Researcher: A methionine on one of the target's helices lies against several binder side chains at once. The target is a protein with an N-terminal domain of the PadR transcription regulator type, and the binder is a 70-residue minibinder.

Target sequence: MTFNTGAALLDAVVLAVVSKEGTYGYKITQDVRSIVEVSESTLYPVLRRLQKDSCLETYDMEFAGRNRRYYKITPNGMIRLDGYRREWKLYRKNIEHVLFGEN

Starting binder: SDEEAFVKAVTELYAAVSDPSPASPRRYRRYFERIRDVFDREPDPRVRLRKARAIIREGAEEHRRARAAQ

Predicted structure:
């Protein structure tokens, strides 16, 4: 298992959210916070790290005369998310065996 | 290696279906998952590549139709 703390799980959740639709930073933080109890101050460094790792890319999009910074998942980001999802399936099975093991 | 072939396929998919629209990641993810399924289920590397190329072609056609409707 490659999940070592909460960091890998948070990366996976952020990538999953962004993979559904390209969107701006505040929207991403709202969507993640609906699932995980974390602050925005915890989430913005995650976005920056994933961008630095080439898992997300940004572009500016004008809407109603306002410029917003949108995030879009890259091939590298999608490959990383795929890896997290596969590892989560094994990890989840093992944890559920312990938590709900009746034998 | 199989992982290198997978990475190449999904990178080619990105080039074929990606654009600046907010809907673009959803289209990419959908075809990405189909290619992942091929690589998980198909043991023959040449058949995997053929099926992956067909999926990429399908994605490119959807992309062209979506752009033509704008």
């Amino acid at each position: 298992m490659t999940f070592n703390t909460g960091a890998a799980l948070l990366d996976a959740v952020v990538l999953a959210v962004v993979s559904k639709e390209g969107t701006y930073g505040y929207k991403i933080t709202q969507d993640v916070r609906s699932i995980v109890e974390v602050s925005e101050s915890t989430l913005y460094p995650v976005l920056r790290r994933l961008q630095k790792d080439s898992c997300l890319e940004t572009y500016d999009m004008e809407f109603a005369g306002r410029n917003r910074r949108y995030y879009k998942i890259t091939p590298n980001g999608m490959i990383r998310l795929d890896g997290y999802r596969r590892e989560w399936k094994l990890y989840r099975k093992n944890i559920e065996h312990v938590l709900f093991g009746e034998n | 290696s199989d992982e290198e072939a997978f990475v190449k396929a999904v990178t080619e998919l990105y080039a074929a279906v990606s654009d600046p629209s907010p809907a673009s990641p959803r289209r990419y993810r959908r075809y990405f998952e189909r290619i992942r399924d091929v690589f998980d289920r198909e043991p023959d590397p040449r058949v995997r590549l053929r099926k992956a190329r067909a999926i990429i072609r399908e994605g490119a056609e959807e992309h062209r139709r979506a752009r033509a409707a704008q």

Modeller: That methionine is the target's M78. All structures and binding effects here are computed, and none is measured. Each variant is compared with the baseline, the best design so far. Replacements are always in the binder.

Researcher: V7, in the binder's first helix, rests against the target's I79. What does V7A do?

Modeller: Predicted affinity falls steeply, and no reliable pose emerges. Alanine may be too short to cover I79 in this design.

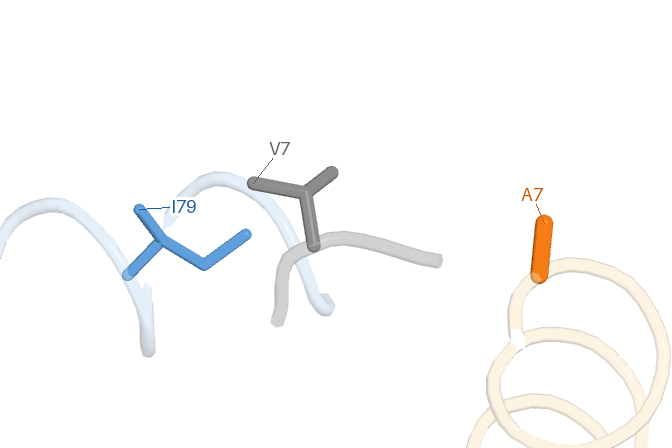
V7A near the target's I79, laid onto the baseline pose, with the old side chain gray, the new one orange and the target blue. Each close-up shows one of several predicted models, with close polar atoms joined by dashes; the description keeps to bonds found in a majority of the models.

Researcher: R29, in the second helix, lies against M78. What about R29Y?

Modeller: The modelled interface deteriorates. Tyrosine keeps M78 and adds the target's S19, so extra contact is evidently not enough.

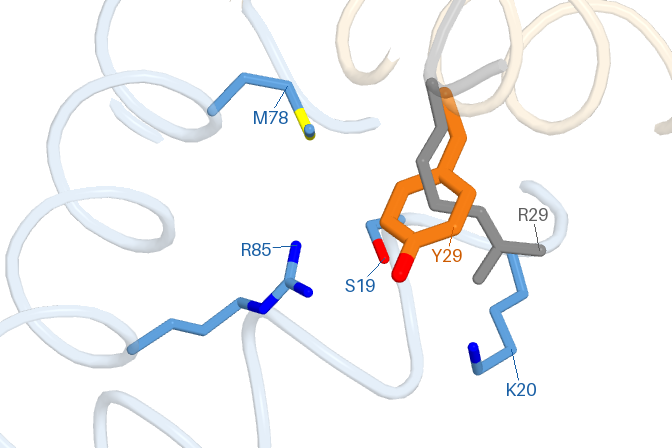
R29Y with target residues S19, K20, M78 and R85.

Researcher: And R29T, at the same M78 contact?

Modeller: Predicted affinity falls sharply, leaving the pose uncertain. Short, branched threonine probably reaches poorly and suits a helix less well.

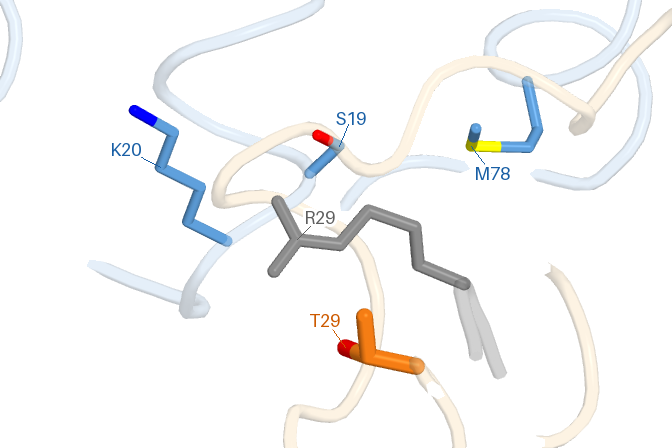
R29T on the baseline pose, with target residues S19, K20 and M78.

Researcher: D19Y/R29L changes that position along with a loop residue whose backbone hydrogen-bonds to the target's K72.

Modeller: The modelled interface deteriorates, with no dependable placement. Neither replacement can be blamed individually.

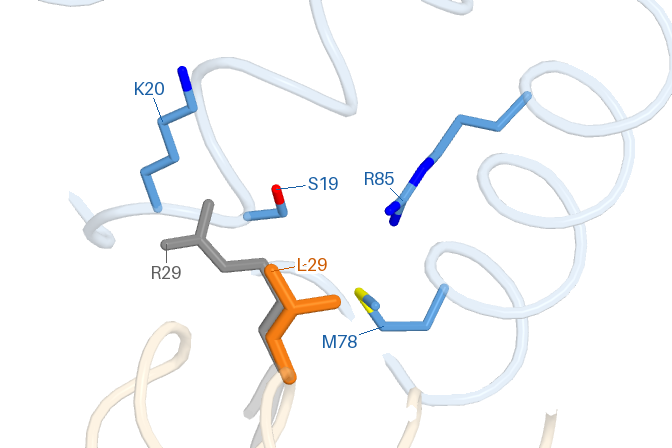
R29L with target residues S19, K20, M78 and R85.

Researcher: What about F6Y/R36K? F6 grazes the target's D82, while R36 packs and forms a salt bridge there, close to the target's positive R86.

Modeller: Predicted affinity is essentially unchanged. Lysine keeps the bridge, which suggests either positive side chain can serve, and Y6 brushes I79. Elsewhere gains and losses mix, with V7 leaving I79. The baseline stays.

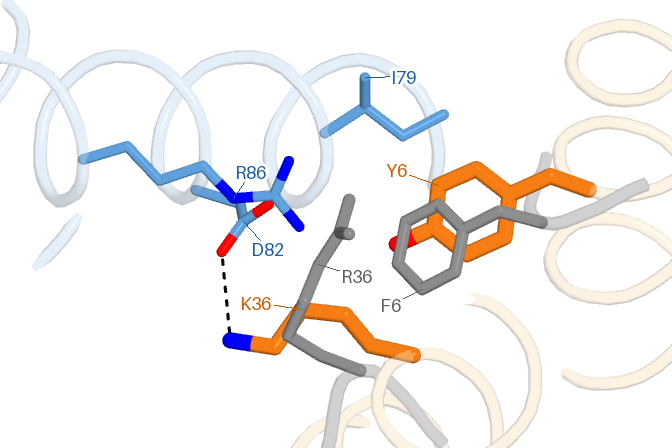
F6Y/R36K with target residues I79, D82 and R86.

Researcher: How does R29W fare in place of the arginine on M78?

Modeller: Predicted affinity falls. Tryptophan spreads over the target's M78, L81 and R85, but the binder's Y14 loses its packing on K72, and its Y28 leaves P75. The bulky ring may disturb the fit nearby.

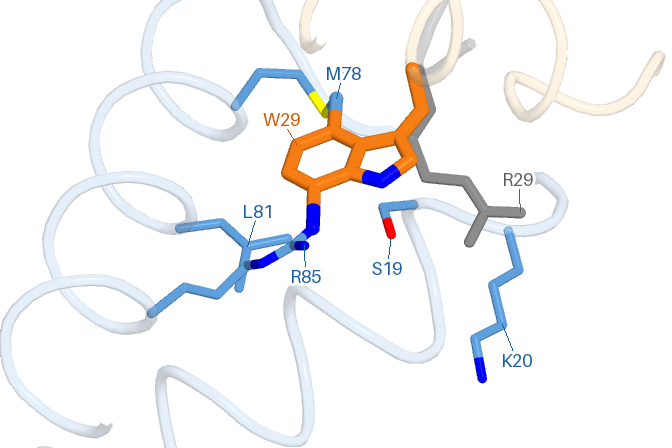
R29W with target residues S19, K20, M78, L81 and R85.

Researcher: R36E reverses the charge that pairs with D82 beside R86.

Modeller: The modelled interface deteriorates badly, and no pose is convincing. Glutamate might suit R86, but it probably repels D82 and forfeits that bridge.

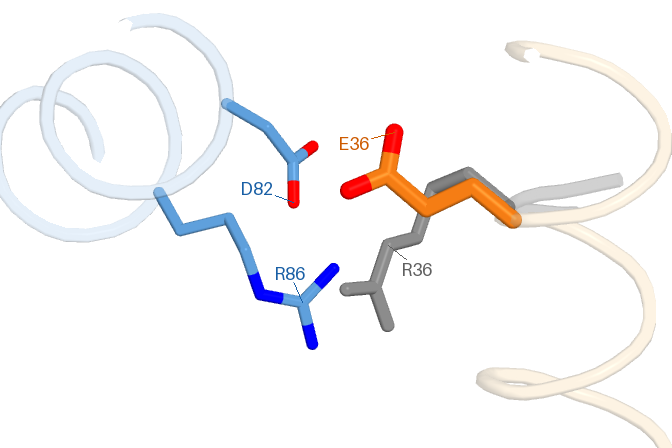
R36E on the baseline pose, with target residues D82 and R86.

Researcher: E33 forms a salt bridge with the target's R85. What happens with E33Q?

Modeller: There is a large fall in predicted affinity and no settled pose. Glutamine is similar in size but neutral, so the charge seems to matter.

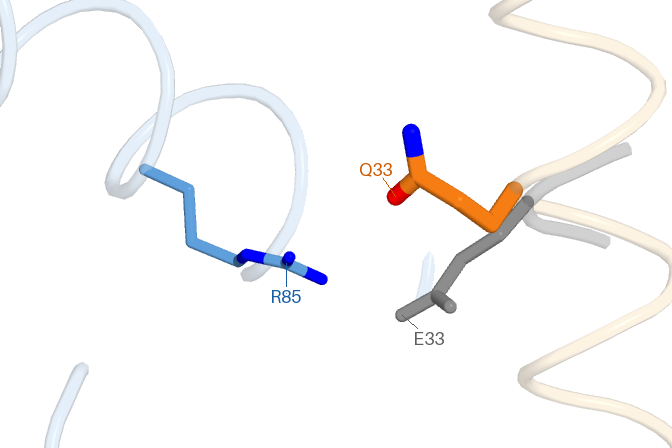
E33Q on the baseline pose, with the target's R85.

Researcher: P22 starts the second helix, touching the target's E21 and bonding backbone to backbone with its G22. And P22S?

Modeller: The modelled interface deteriorates, and the placement becomes doubtful. Proline's rigidity may hold this corner against the target's loop.

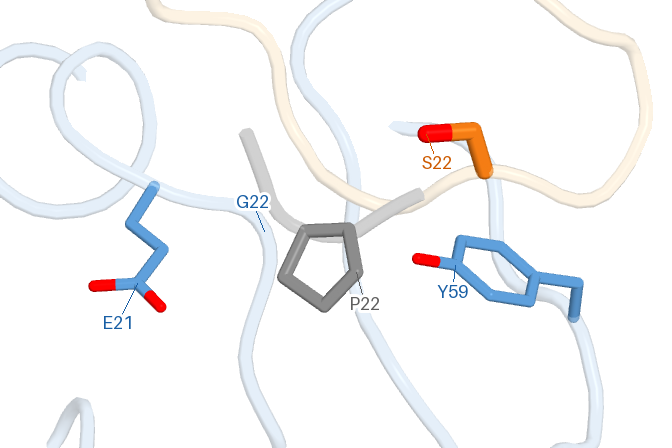
P22S on the baseline pose, with target residues E21, G22 and Y59.

Researcher: D40 pairs with the target's R86. What does D40R give?

Modeller: Predicted affinity falls a long way, without a trustworthy pose. An attraction likely becomes a repulsion between arginines.

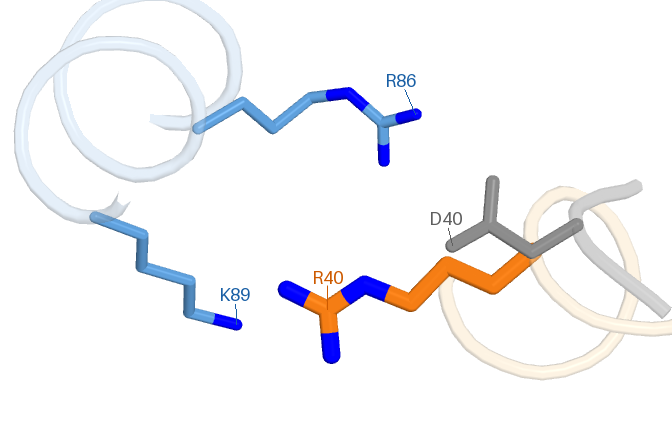
D40R on the baseline pose, with target residues R86 and K89.

Researcher: T11 only skims the target's P75. What about T11V?

Modeller: The modelled interface deteriorates severely, and the pose is unresolved. Valine swaps a hydroxyl for a methyl, but so faint a contact does not explain the loss.

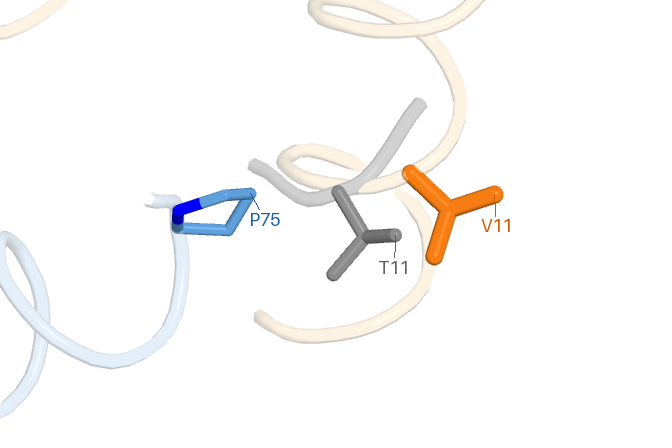
T11V on the baseline pose, with the target's P75.

Researcher: V7I enlarges the side chain resting on I79.

Modeller: Predicted affinity holds about level. Isoleucine keeps that contact, apparently gaining nothing from its extra carbon, and is not carried forward.

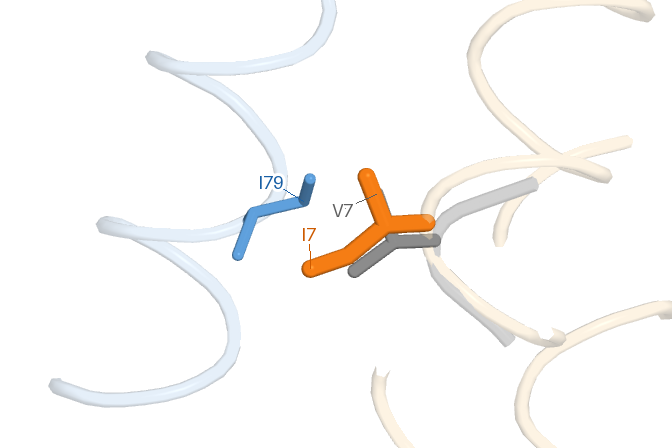
V7I with the target's I79.

Researcher: Consider S18D/F32L. S18 lightly touches K72, and F32 covers the target's M78, I79 and D82.

Modeller: Predicted affinity falls, and no clear pose results. Leucine may cover that patch less well than a ring, or aspartate may unsettle the loop. The effects cannot be separated.

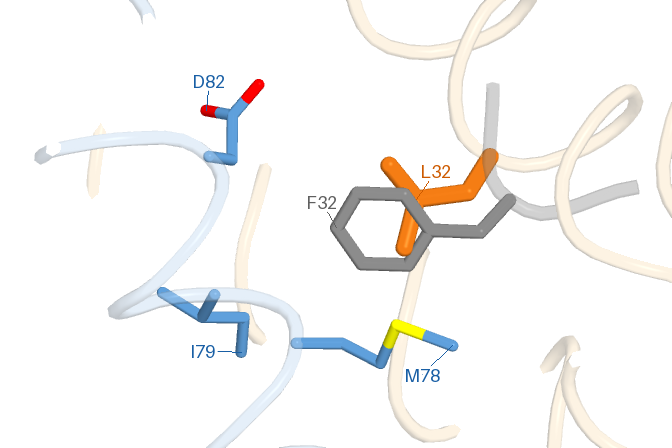
F32L with target residues M78, I79 and D82.

Researcher: What about P25S/R29H, where P25 lies against E21 and R29 against M78?

Modeller: The modelled interface improves, making this the baseline. S25 keeps E21, while H29 packs on S19 and M78 and hydrogen-bonds to S19 and R85. The binder's S21 backbone also bonds to the target's Y59, and P22 reaches the target's Y70. A compact polar ring may fit well here, or serine may let the helix settle, but neither is tested alone.

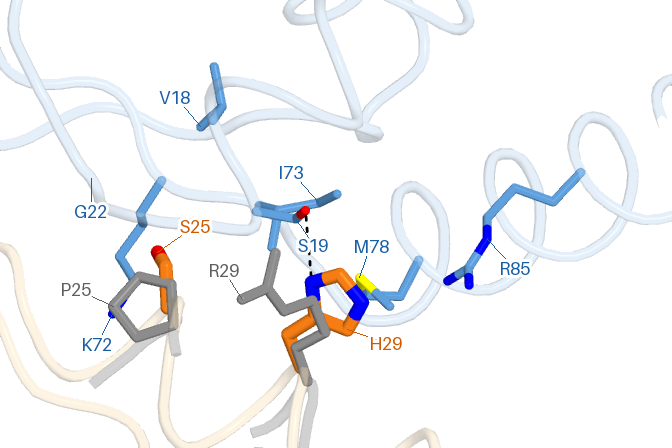
P25S/R29H with target residues V18, S19, G22, K72, I73, M78 and R85.

Researcher: V7 still rests on I79. What does V7A do on this baseline?

Modeller: This time predicted affinity rises, and the replacement is kept. A7 hardly reaches I79, but the binder's V10 gains the target's P75, R26 gains E21, and Y28 gains I73. H29 loses M78 and its bond to S19, and P22 its bond to G22. The smaller side chain may permit a shift that pays off only with P25S/R29H present.

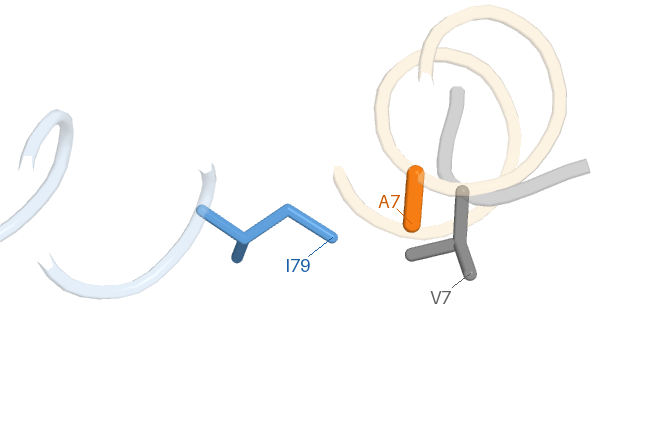
V7A with the target's I79.

Researcher: R46, in the third helix, has no lasting contact with the target. And R46E?

Modeller: The modelled interface improves, so this joins the baseline. E46 also stays clear of the target, though V10 now meets M78. The effect is presumably indirect, perhaps through the binder's own charge balance, and the contacts leave the cause open.

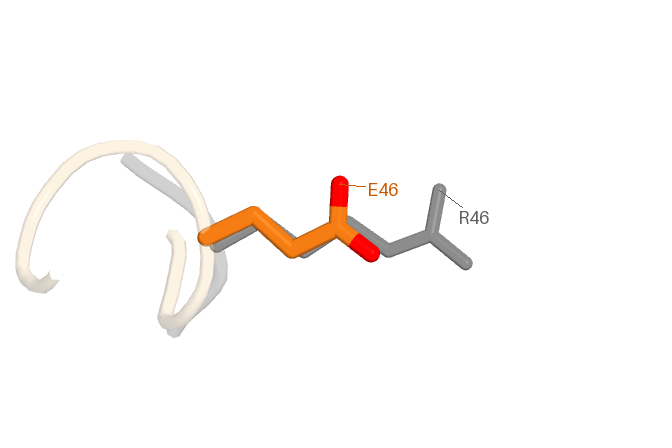
R46E, with no target residue close enough to draw.

Researcher: Y14 hydrogen-bonds to the target's E57 and K72 and lies against its T74 and P75. What about Y14R?

Modeller: Predicted affinity falls heavily. The binder takes a different pose, where R14 forms a salt bridge with the target's E40 and touches its S41. Arginine probably cannot match tyrosine's flat ring and hydroxyl, especially beside positive K72.

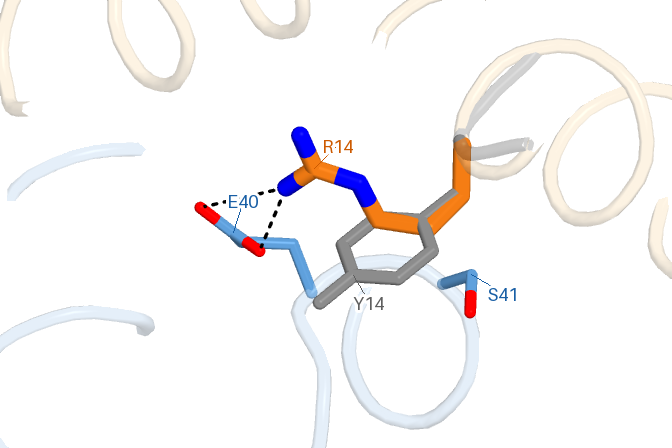
Y14R with the old and new binders superimposed, beside target residues E40 and S41.

Researcher: Which design comes out best overall?

Modeller: The one carrying V7A/P25S/R29H/R46E. Its predicted affinity is far above the starting design's, and its modelled interface is confident.

Final binder: SDEEAFAKAVTELYAAVSDPSPASSRRYHRYFERIRDVFDREPDPEVRLRKARAIIREGAEEHRRARAAQ

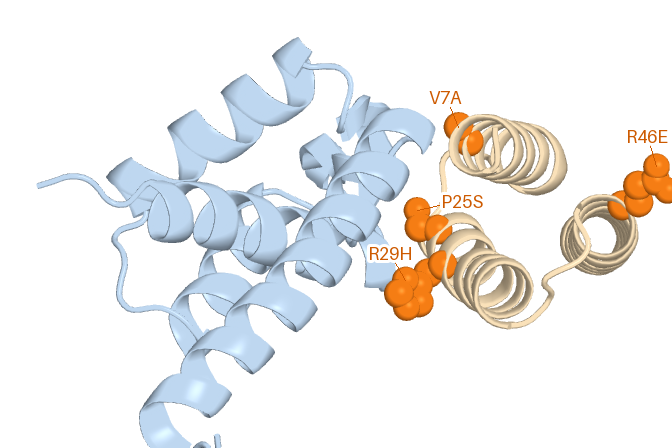
The final complex, with the target pale blue, the binder pale orange and the changed side chains as orange spheres.

Researcher: What does this target want from a binder?

Modeller: The predictions favor nonpolar cover over the target's P75 and M78, supplied by the binder's V10, Y28 and F32, with tyrosine at 14 reaching E57 and K72. Along the target's helix they favor matched charges: a positive side chain at binder position 36 for D82, and acidic ones at 33 and 40 for R85 and R86.

Around the target's S19 to E21, they favor proline at 22 and serine at 25 together with histidine at 29, while the binder's R26 pairs with E21. Glutamate is preferred at 46, away from the interface, and alanine at 7 only in the later setting.

They argue against neutralizing E33, reversing the charge at 36 or 40, or introducing valine at 11 or arginine at 14. Position 29 does poorly with threonine or large aromatic rings, even when those rings touch more of the target.